# Design review: a nanobody against a Burkholderiales HAD domain protein

## The starting design

The target is a HAD domain-containing protein from Burkholderiales, possibly one domain of a longer chain, and the binder is a 123-residue nanobody (VHH). All structures and binding outcomes here come from computation, and none has been measured.

Target sequence: MILFLDFDGVTHPFGCTIDQYFNRLNLLETWLRQQPGVNIVISSSWRVAHPFDEMQSFFSTDIQPRVIGATPIIKRDNWEQFDGEPPPTRFEREIEVTRWIAARAEPWHAWAALDDQAWLYKPFNPRVVLCDGRVGLTQRELARLDGILGLAPGLKV

Starting nanobody: QVQLQESGGGLVQAGDSLRLSCAASGRISSNFRMGWFRQAPGKEREFVAASGGGTEYADSVKGRFTISRNNAKNTVYLQMNSLKPEDTAVYYCVAAPARINLAGRIPESLAYWGQGTQVTVSS

Backbone model:
Amino acid sequence: MILFLDFDGVTHPFGCTIDQYFNRLNLLETWLRQQPGVNIVISSSWRVAHPFDEMQSFFSTDIQPRVIGATPIIKRDNWEQFDGEPPPTRFEREIEVTRWIAARAEPWHAWAALDDQAWLYKPFNPRVVLCDGRVGLTQRELARLDGILGLAPGLKV
Amino acid sequence: QVQLQESGGGLVQAGDSLRLSCAASGRISSNFRMGWFRQAPGKEREFVAASGGGTEYADSVKGRFTISRNNAKNTVYLQMNSLKPEDTAVYYCVAAPARINLAGRIPESLAYWGQGTQVTVSS
């Protein structure tokens, strides 16, 4: 099972100060420890400027092996990937996610995306959980992920 | 916002010791790592030492420099012993969330930086 994970507005509030970076990541990692079948693929724009191993290192040591990749970057001049046509200009993150899934040997794995920007996905995508970017992820979004991925709710006690 | 204030720089002779201090003010999480970088004239800024989440040193300073931290005061110290002319640089204090590797490449937007303090080691 795959969770496509954004950072800004998800693992921390969008536009936050440095002291707030990753302040929601402990909550996500607690959920991941309760859901051992879930792996992370980074969908964040941070993947453009940050090497994968650097981004992987943001996670706790026990979670790092479950951060298995990052979505491909759509280059505006790489028309070969789009049959010689310009890349689409809308829903870019959904395109990146679906290209990552299509490149796998088993493209039909259960998956979800956790993001704060609705316009990066087609309207009504049932696999996208939207955070309030002013706060980042909460237990409400994690409960929605359980439903989308077909998981039993984690123990809260 | 976090502000970093360095102190303790100056002019010393080779073989001398010097102690740098950096105090963080404002709201700082116990999750922050603090450390030191330096930049010599004509060279790139380089990692020196980090505290928090483990102690790390650049190879060029191991055994001569010691980083320590007072968490109650949000202050980091760099004890520099057996100073050499090649240690001459501007020394910068840095603070970042603990999940950021200070010994790696740090985007400036992911860390707070001090203004720097000059250390000059004469032969």

Residues are numbered sequentially along each chain, without an antibody numbering scheme.

The nanobody sits on the target mainly through CDR3. Its R99 lies against target F22, L25 and F58, hydrogen-bonds to N26 and the F58 backbone, and forms a salt bridge with E29. Binder I100 also meets target F58, P107 rests on target H50, and L110 on target Y21 and W46. Binder P97 and Y112 contact target I18, while F32 of CDR1 covers target I18 and D19.

Each round makes substitutions in the parent, the best nanobody so far, and is compared with it.

## CDR3 and the target's aromatic patch

Round 1 is I100F+L110A. In the parent, I100 touches target F58 and L110 touches target Y21 and W46. The variant underperforms in silico and cannot be placed reliably on the target. Alanine may give up useful nonpolar contact, or phenylalanine may crowd F58, but the effects cannot be separated.

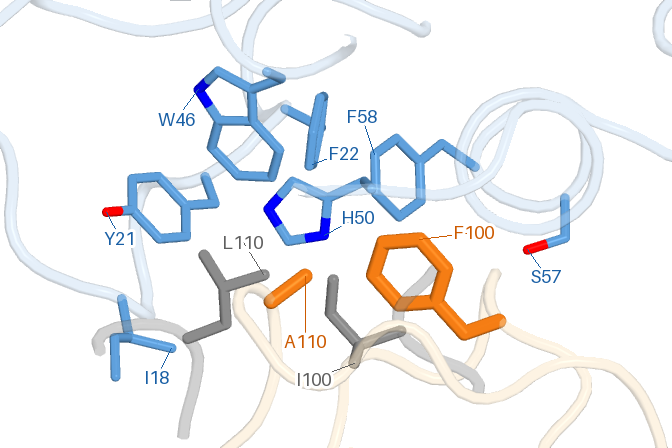
I100F+L110A near target Y21, W46 and F58, with old side chains in gray, new ones in orange and target residues in blue. Only one of the repeated predictions is pictured each time, with dashes for its possible hydrogen bonds; the text goes by what most predictions agree on, which may be fewer bonds.

Round 2 tries I106V+S109G. I106 has no consistent contact, and S109 only grazes target I18 and Y21. This pair outperforms the parent in silico and is carried forward. V106 still makes no lasting contact and G109 grazes the same residues, so the contacts do not explain the gain.

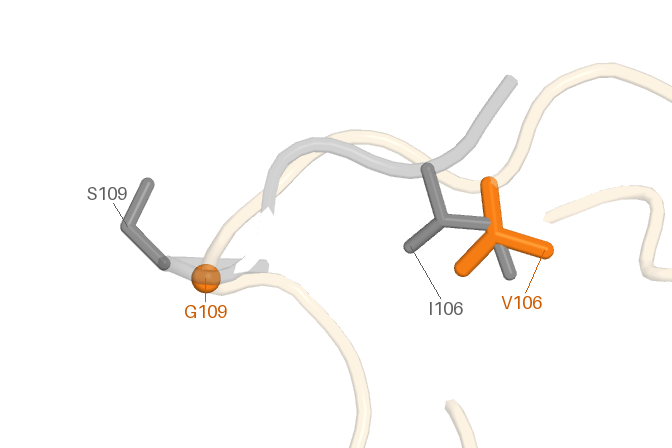
I106V+S109G, with no target residue close enough to draw.

In round 3, G109Y puts a large ring where glycine skims target I18 and Y21. The variant is about level with the parent in silico and is not kept. Y109 lies against target H50 and hydrogen-bonds to it, which suggests there is room here but that added contact need not help.

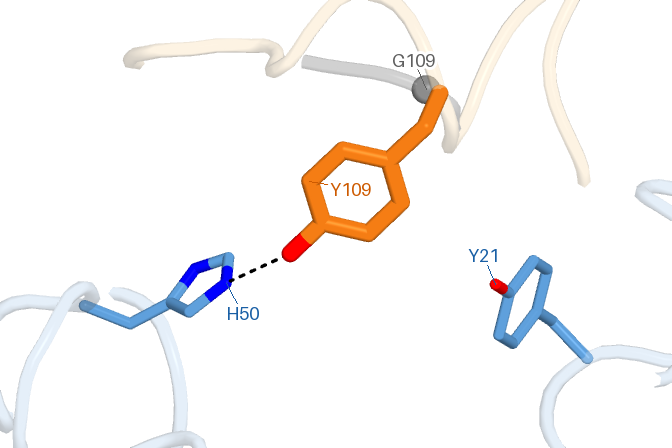
G109Y beside target Y21 and H50.

Round 4 combines P97W+R105S+P107D+A111F. In this parent, P97 rests on target I18 and A111 brushes it, R105 forms a salt bridge with target E54, and P107 meets target H50, E54 and F58. The variant underperforms by a wide margin in silico, with no dependable pose. Removing a positive charge and adding a negative one near E54 is a plausible cause, as is the bulk of the new rings near I18.

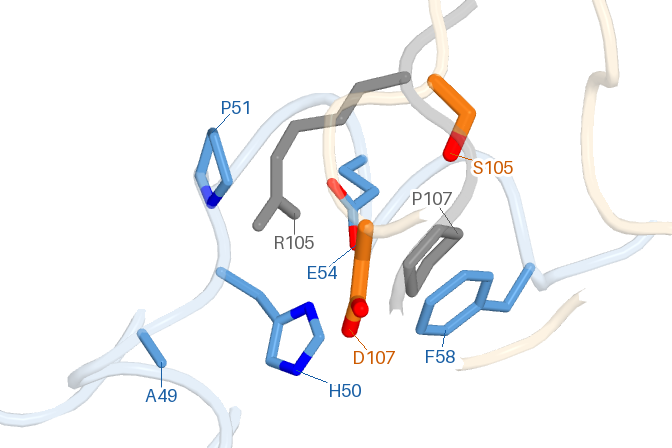
R105S and P107D overlaid on the parent's pose, near target H50, E54 and F58.

## Position 99 and the surface around target F22

Round 5, R99G, removes the side chain that lies along target F22, L25 and F58 and reaches N26 and E29. In silico it underperforms severely, and no trustworthy placement emerges. Glycine probably loses both the nonpolar contact of arginine's stem and the polar bonds at its tip.

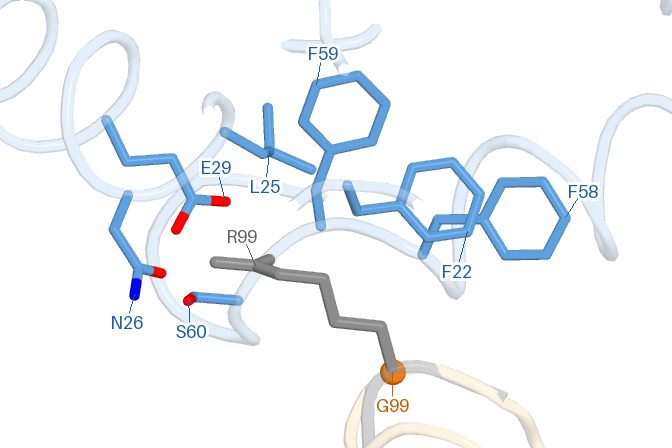
R99G overlaid on the parent's pose, near target F22, L25, N26, E29 and F58.

Round 6 replaces the same arginine, with the same contacts, through R99H. This too falls far below the parent in silico and leaves the pose uncertain. Histidine is shorter and mostly uncharged, so both results suggest that the site needs arginine's reach and charge.

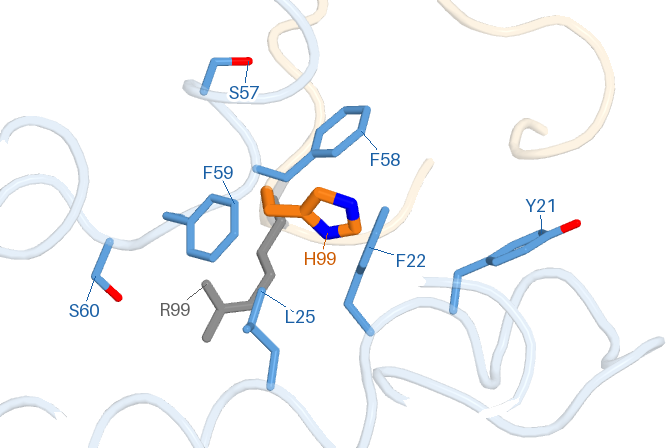
R99H overlaid on the parent's pose, near target F22, L25 and F58.

## The middle of CDR3 and target H50 to F58

Round 7 pairs I100V+G104L. I100 contacts target F58, while G104 has no regular partner. The variant outperforms in silico and becomes the parent. V100 now only brushes F58, and L104 lightly touches target D53, E54 and S57. Binder R105 settles against E54, while P107 leaves target H50. The loop may sit better along this helix, though neither substitution can be credited alone.

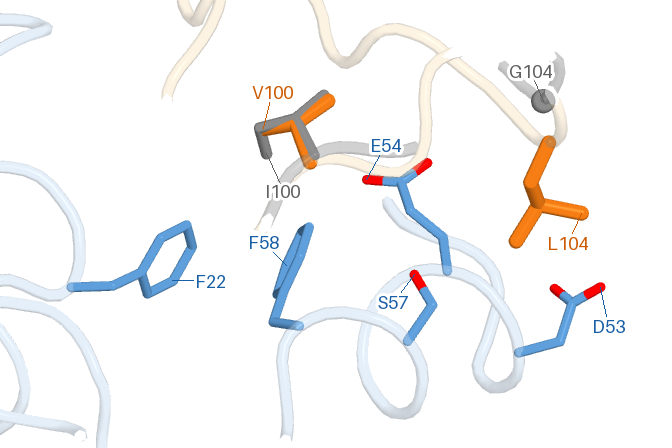
I100V+G104L near target F22, D53, E54, S57 and F58.

Round 8 makes V100P+N101F, at residues that just reach target F58 and S57, respectively. A large drop follows: the variant underperforms in silico and has no reliable pose. Proline may distort the backbone next to binder R99, or phenylalanine may not fit.

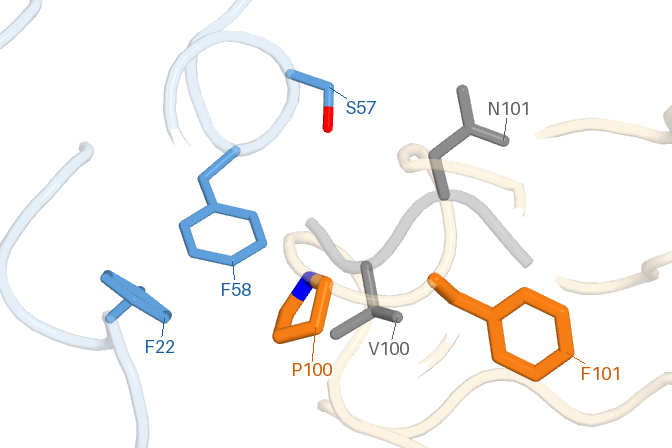
V100P+N101F near target F22, S57 and F58.

Round 9 is G109D, again replacing the glycine that skims target I18 and Y21. It outperforms the parent in silico and is retained. D109 hydrogen-bonds to target H50 and binder P97 gains target Y21, while F32 loses target D19 and P107 loses target F58. A small carboxylate may suit the histidine. However, tyrosine also bonded to H50 in an earlier parent without benefit, so the bond alone is an incomplete explanation.

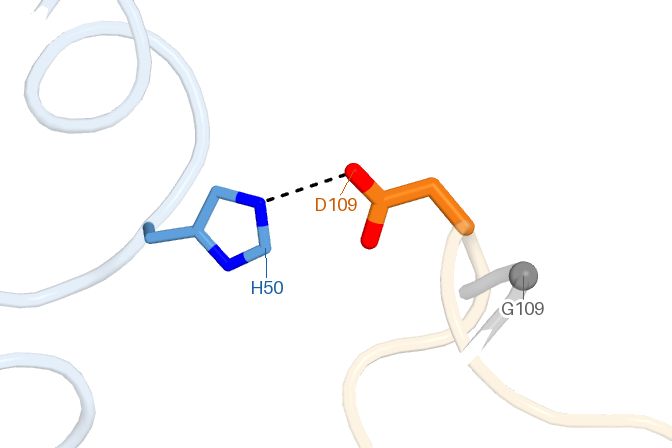
G109D beside target H50.

## CDR2 and the flanks of CDR3

Round 10 tests G54T+P107L. Binder G54, in CDR2, has no stable contact, and P107 lies against target E54. In silico the pair underperforms. T54 stays out of contact, and L107 meets target A49 and H50 instead of E54. Binder F32, L104 and L110 gain target D19, E54 and F58, respectively, but P97 loses target Y21. The rearranged loop apparently fits less well despite the added contacts.

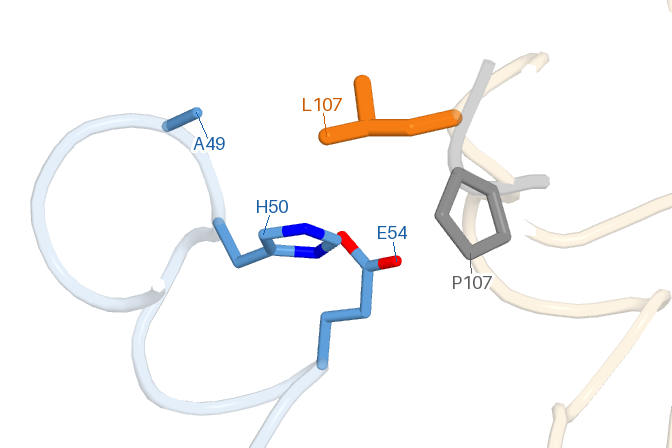
P107L near target A49, H50 and E54.

Round 11 introduces R105V+L110M. R105 lies along target P51 and E54 and makes a salt bridge with the latter, while L110 rests on target Y21 and W46. The variant underperforms heavily in silico, and its position cannot be determined with confidence. Valine cannot make the salt bridge, and flexible methionine may fit the rings less well. Either could be responsible.

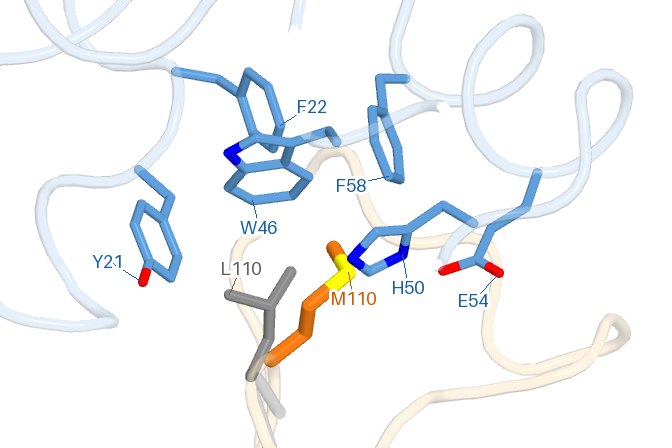
L110M near target Y21, W46, H50 and F58.

Round 12, P97L, changes the proline that touches target I18 and Y21. This single substitution greatly underperforms in silico. L97 contacts target Y21 and F22 but leaves I18. Binder R105 no longer lies against target P51 and E54, although F32, P107 and L110 gain contacts. Proline probably holds the base of CDR3 in a shape that positions the rest of the loop.

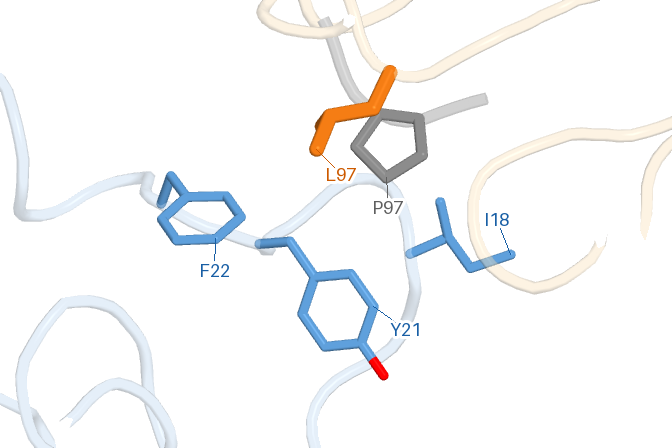
P97L near target I18, Y21 and F22.

Round 13 makes G53S at a CDR2 position with no persistent target contact. It matches the parent in silico, near enough, and is set aside. S53 does not engage the target either, consistent with the neutral result.

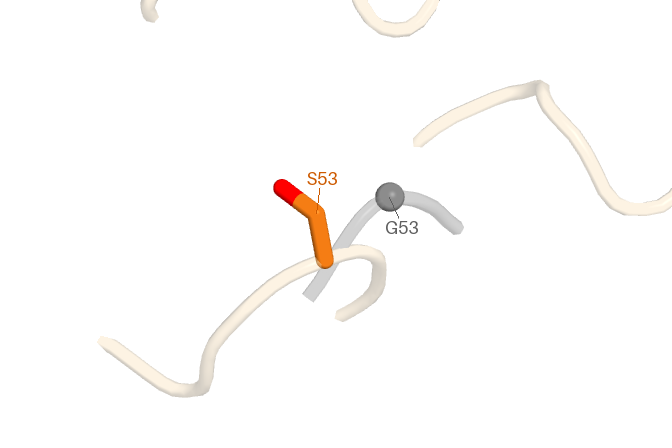
G53S, with no target residue within drawing range.

Round 14 is T55P, at another CDR2 residue without a regular contact. The variant underperforms in silico. P55 makes no steady contact, while binder F32 gains target D19 and P107 gains target H50. These contacts do not explain the decline, though proline could strain CDR2.

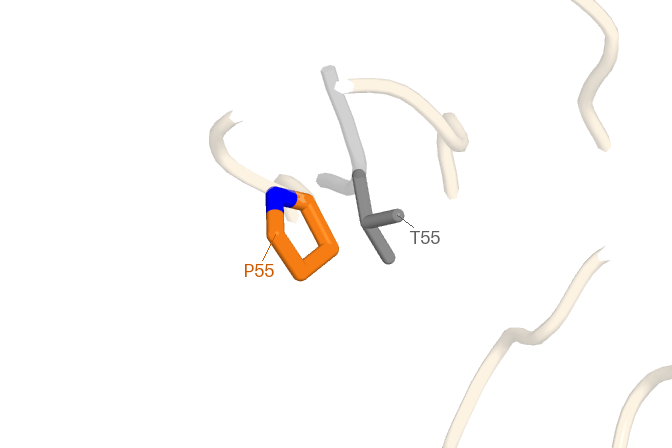
T55P, with no target residue near enough to show.

Round 15 takes P107L alone, replacing the proline against target E54. Against the parent, it underperforms in silico. L107 again meets target A49 and H50, and binder F32 and L110 gain target D19 and F58, respectively. P97 loses target Y21, and R105 loses both its close contact and its salt bridge with E54. In this parent, proline seems to help keep the loop seated.

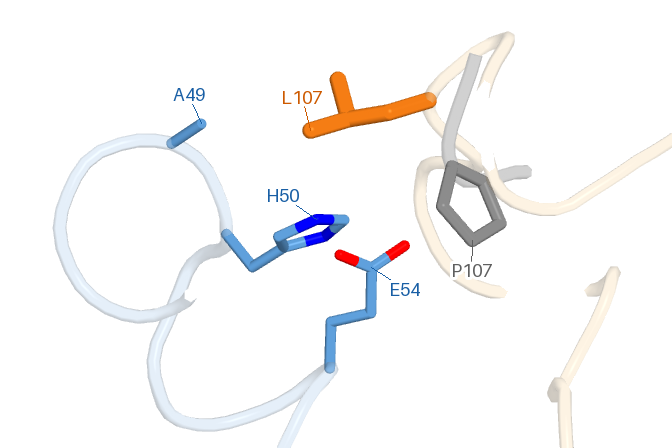
P107L beside target A49, H50 and E54.

Round 16 combines G54T+E56K+A98E+P107L. Of these binder residues, only P107 has a steady contact, with target E54. The combination outperforms in silico and is kept. The pose shifts, and none of the new side chains holds a consistent contact. Binder L104 gains target E54 and F58, F32 trades target I18 for D19, P97 loses target Y21, and D109 loses its bond to target H50. Since G54T+P107L underperformed on the same parent, adding E56K+A98E makes the difference, perhaps by altering loop shape or charge distribution. Their separate roles are unknown.

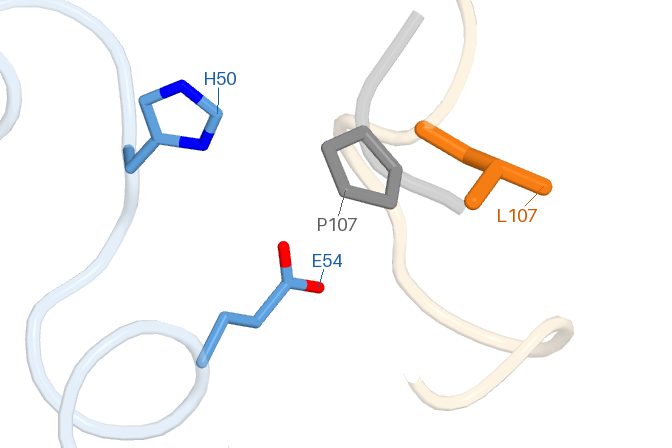
P107L near target H50 and E54.

## What the target wants from a binder

The round 16 design is the best overall and far outperforms the start in silico, although its predicted interface is only moderately confident. It carries G54T+E56K+A98E+I100V+G104L+I106V+P107L+S109D.

Final nanobody: QVQLQESGGGLVQAGDSLRLSCAASGRISSNFRMGWFRQAPGKEREFVAASGGTTKYADSVKGRFTISRNNAKNTVYLQMNSLKPEDTAVYYCVAAPERVNLALRVLEDLAYWGQGTQVTVSS

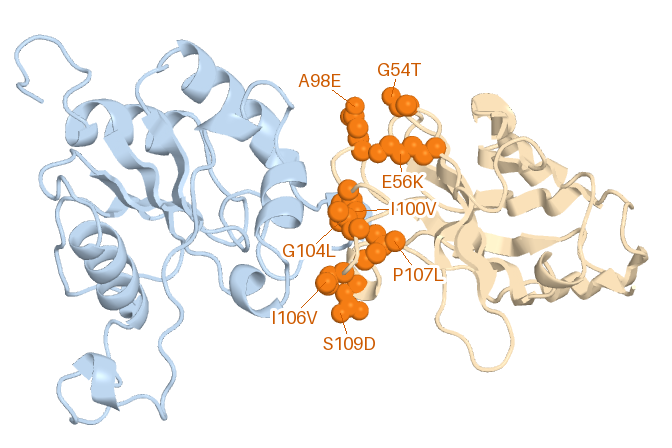
The final complex, with the target in pale blue, the binder in pale orange and side chains that differ from the start as orange spheres.

The predictions favor a CDR3 that covers the target's aromatic patch and pairs arginines with the acids on either side. The clearest requirement is binder R99, spanning target F22, L25 and F58 to reach N26 and E29. On the other side, binder R105 lies along target P51 and forms salt bridges with D53 and E54, though it was never changed alone.

Aliphatic side chains suit the surface between them. In the final model, binder V100 meets target F22, L104 meets target E54 and F58, and V106 meets target H50 and P51. L110 contacts target Y21, W46, H50 and F58. The backbones of binder R105 and V106 also hydrogen-bond to target E54. At the edge, the predictions favor proline at binder position 97 against target I18, with aromatic F32 touching target D19 and Y112 touching I18 and hydrogen-bonding to D19.

The computed results argue against shortening R99, replacing P97 with leucine or putting proline at binder position 55. They also counsel caution at binder positions 105 and 110, where every variant underperformed, always with other substitutions present. Leucine at 107 is favored only in combination, and the hydrogen bond from D109 does not survive the shift in pose, so both should be reassessed whenever the loop moves.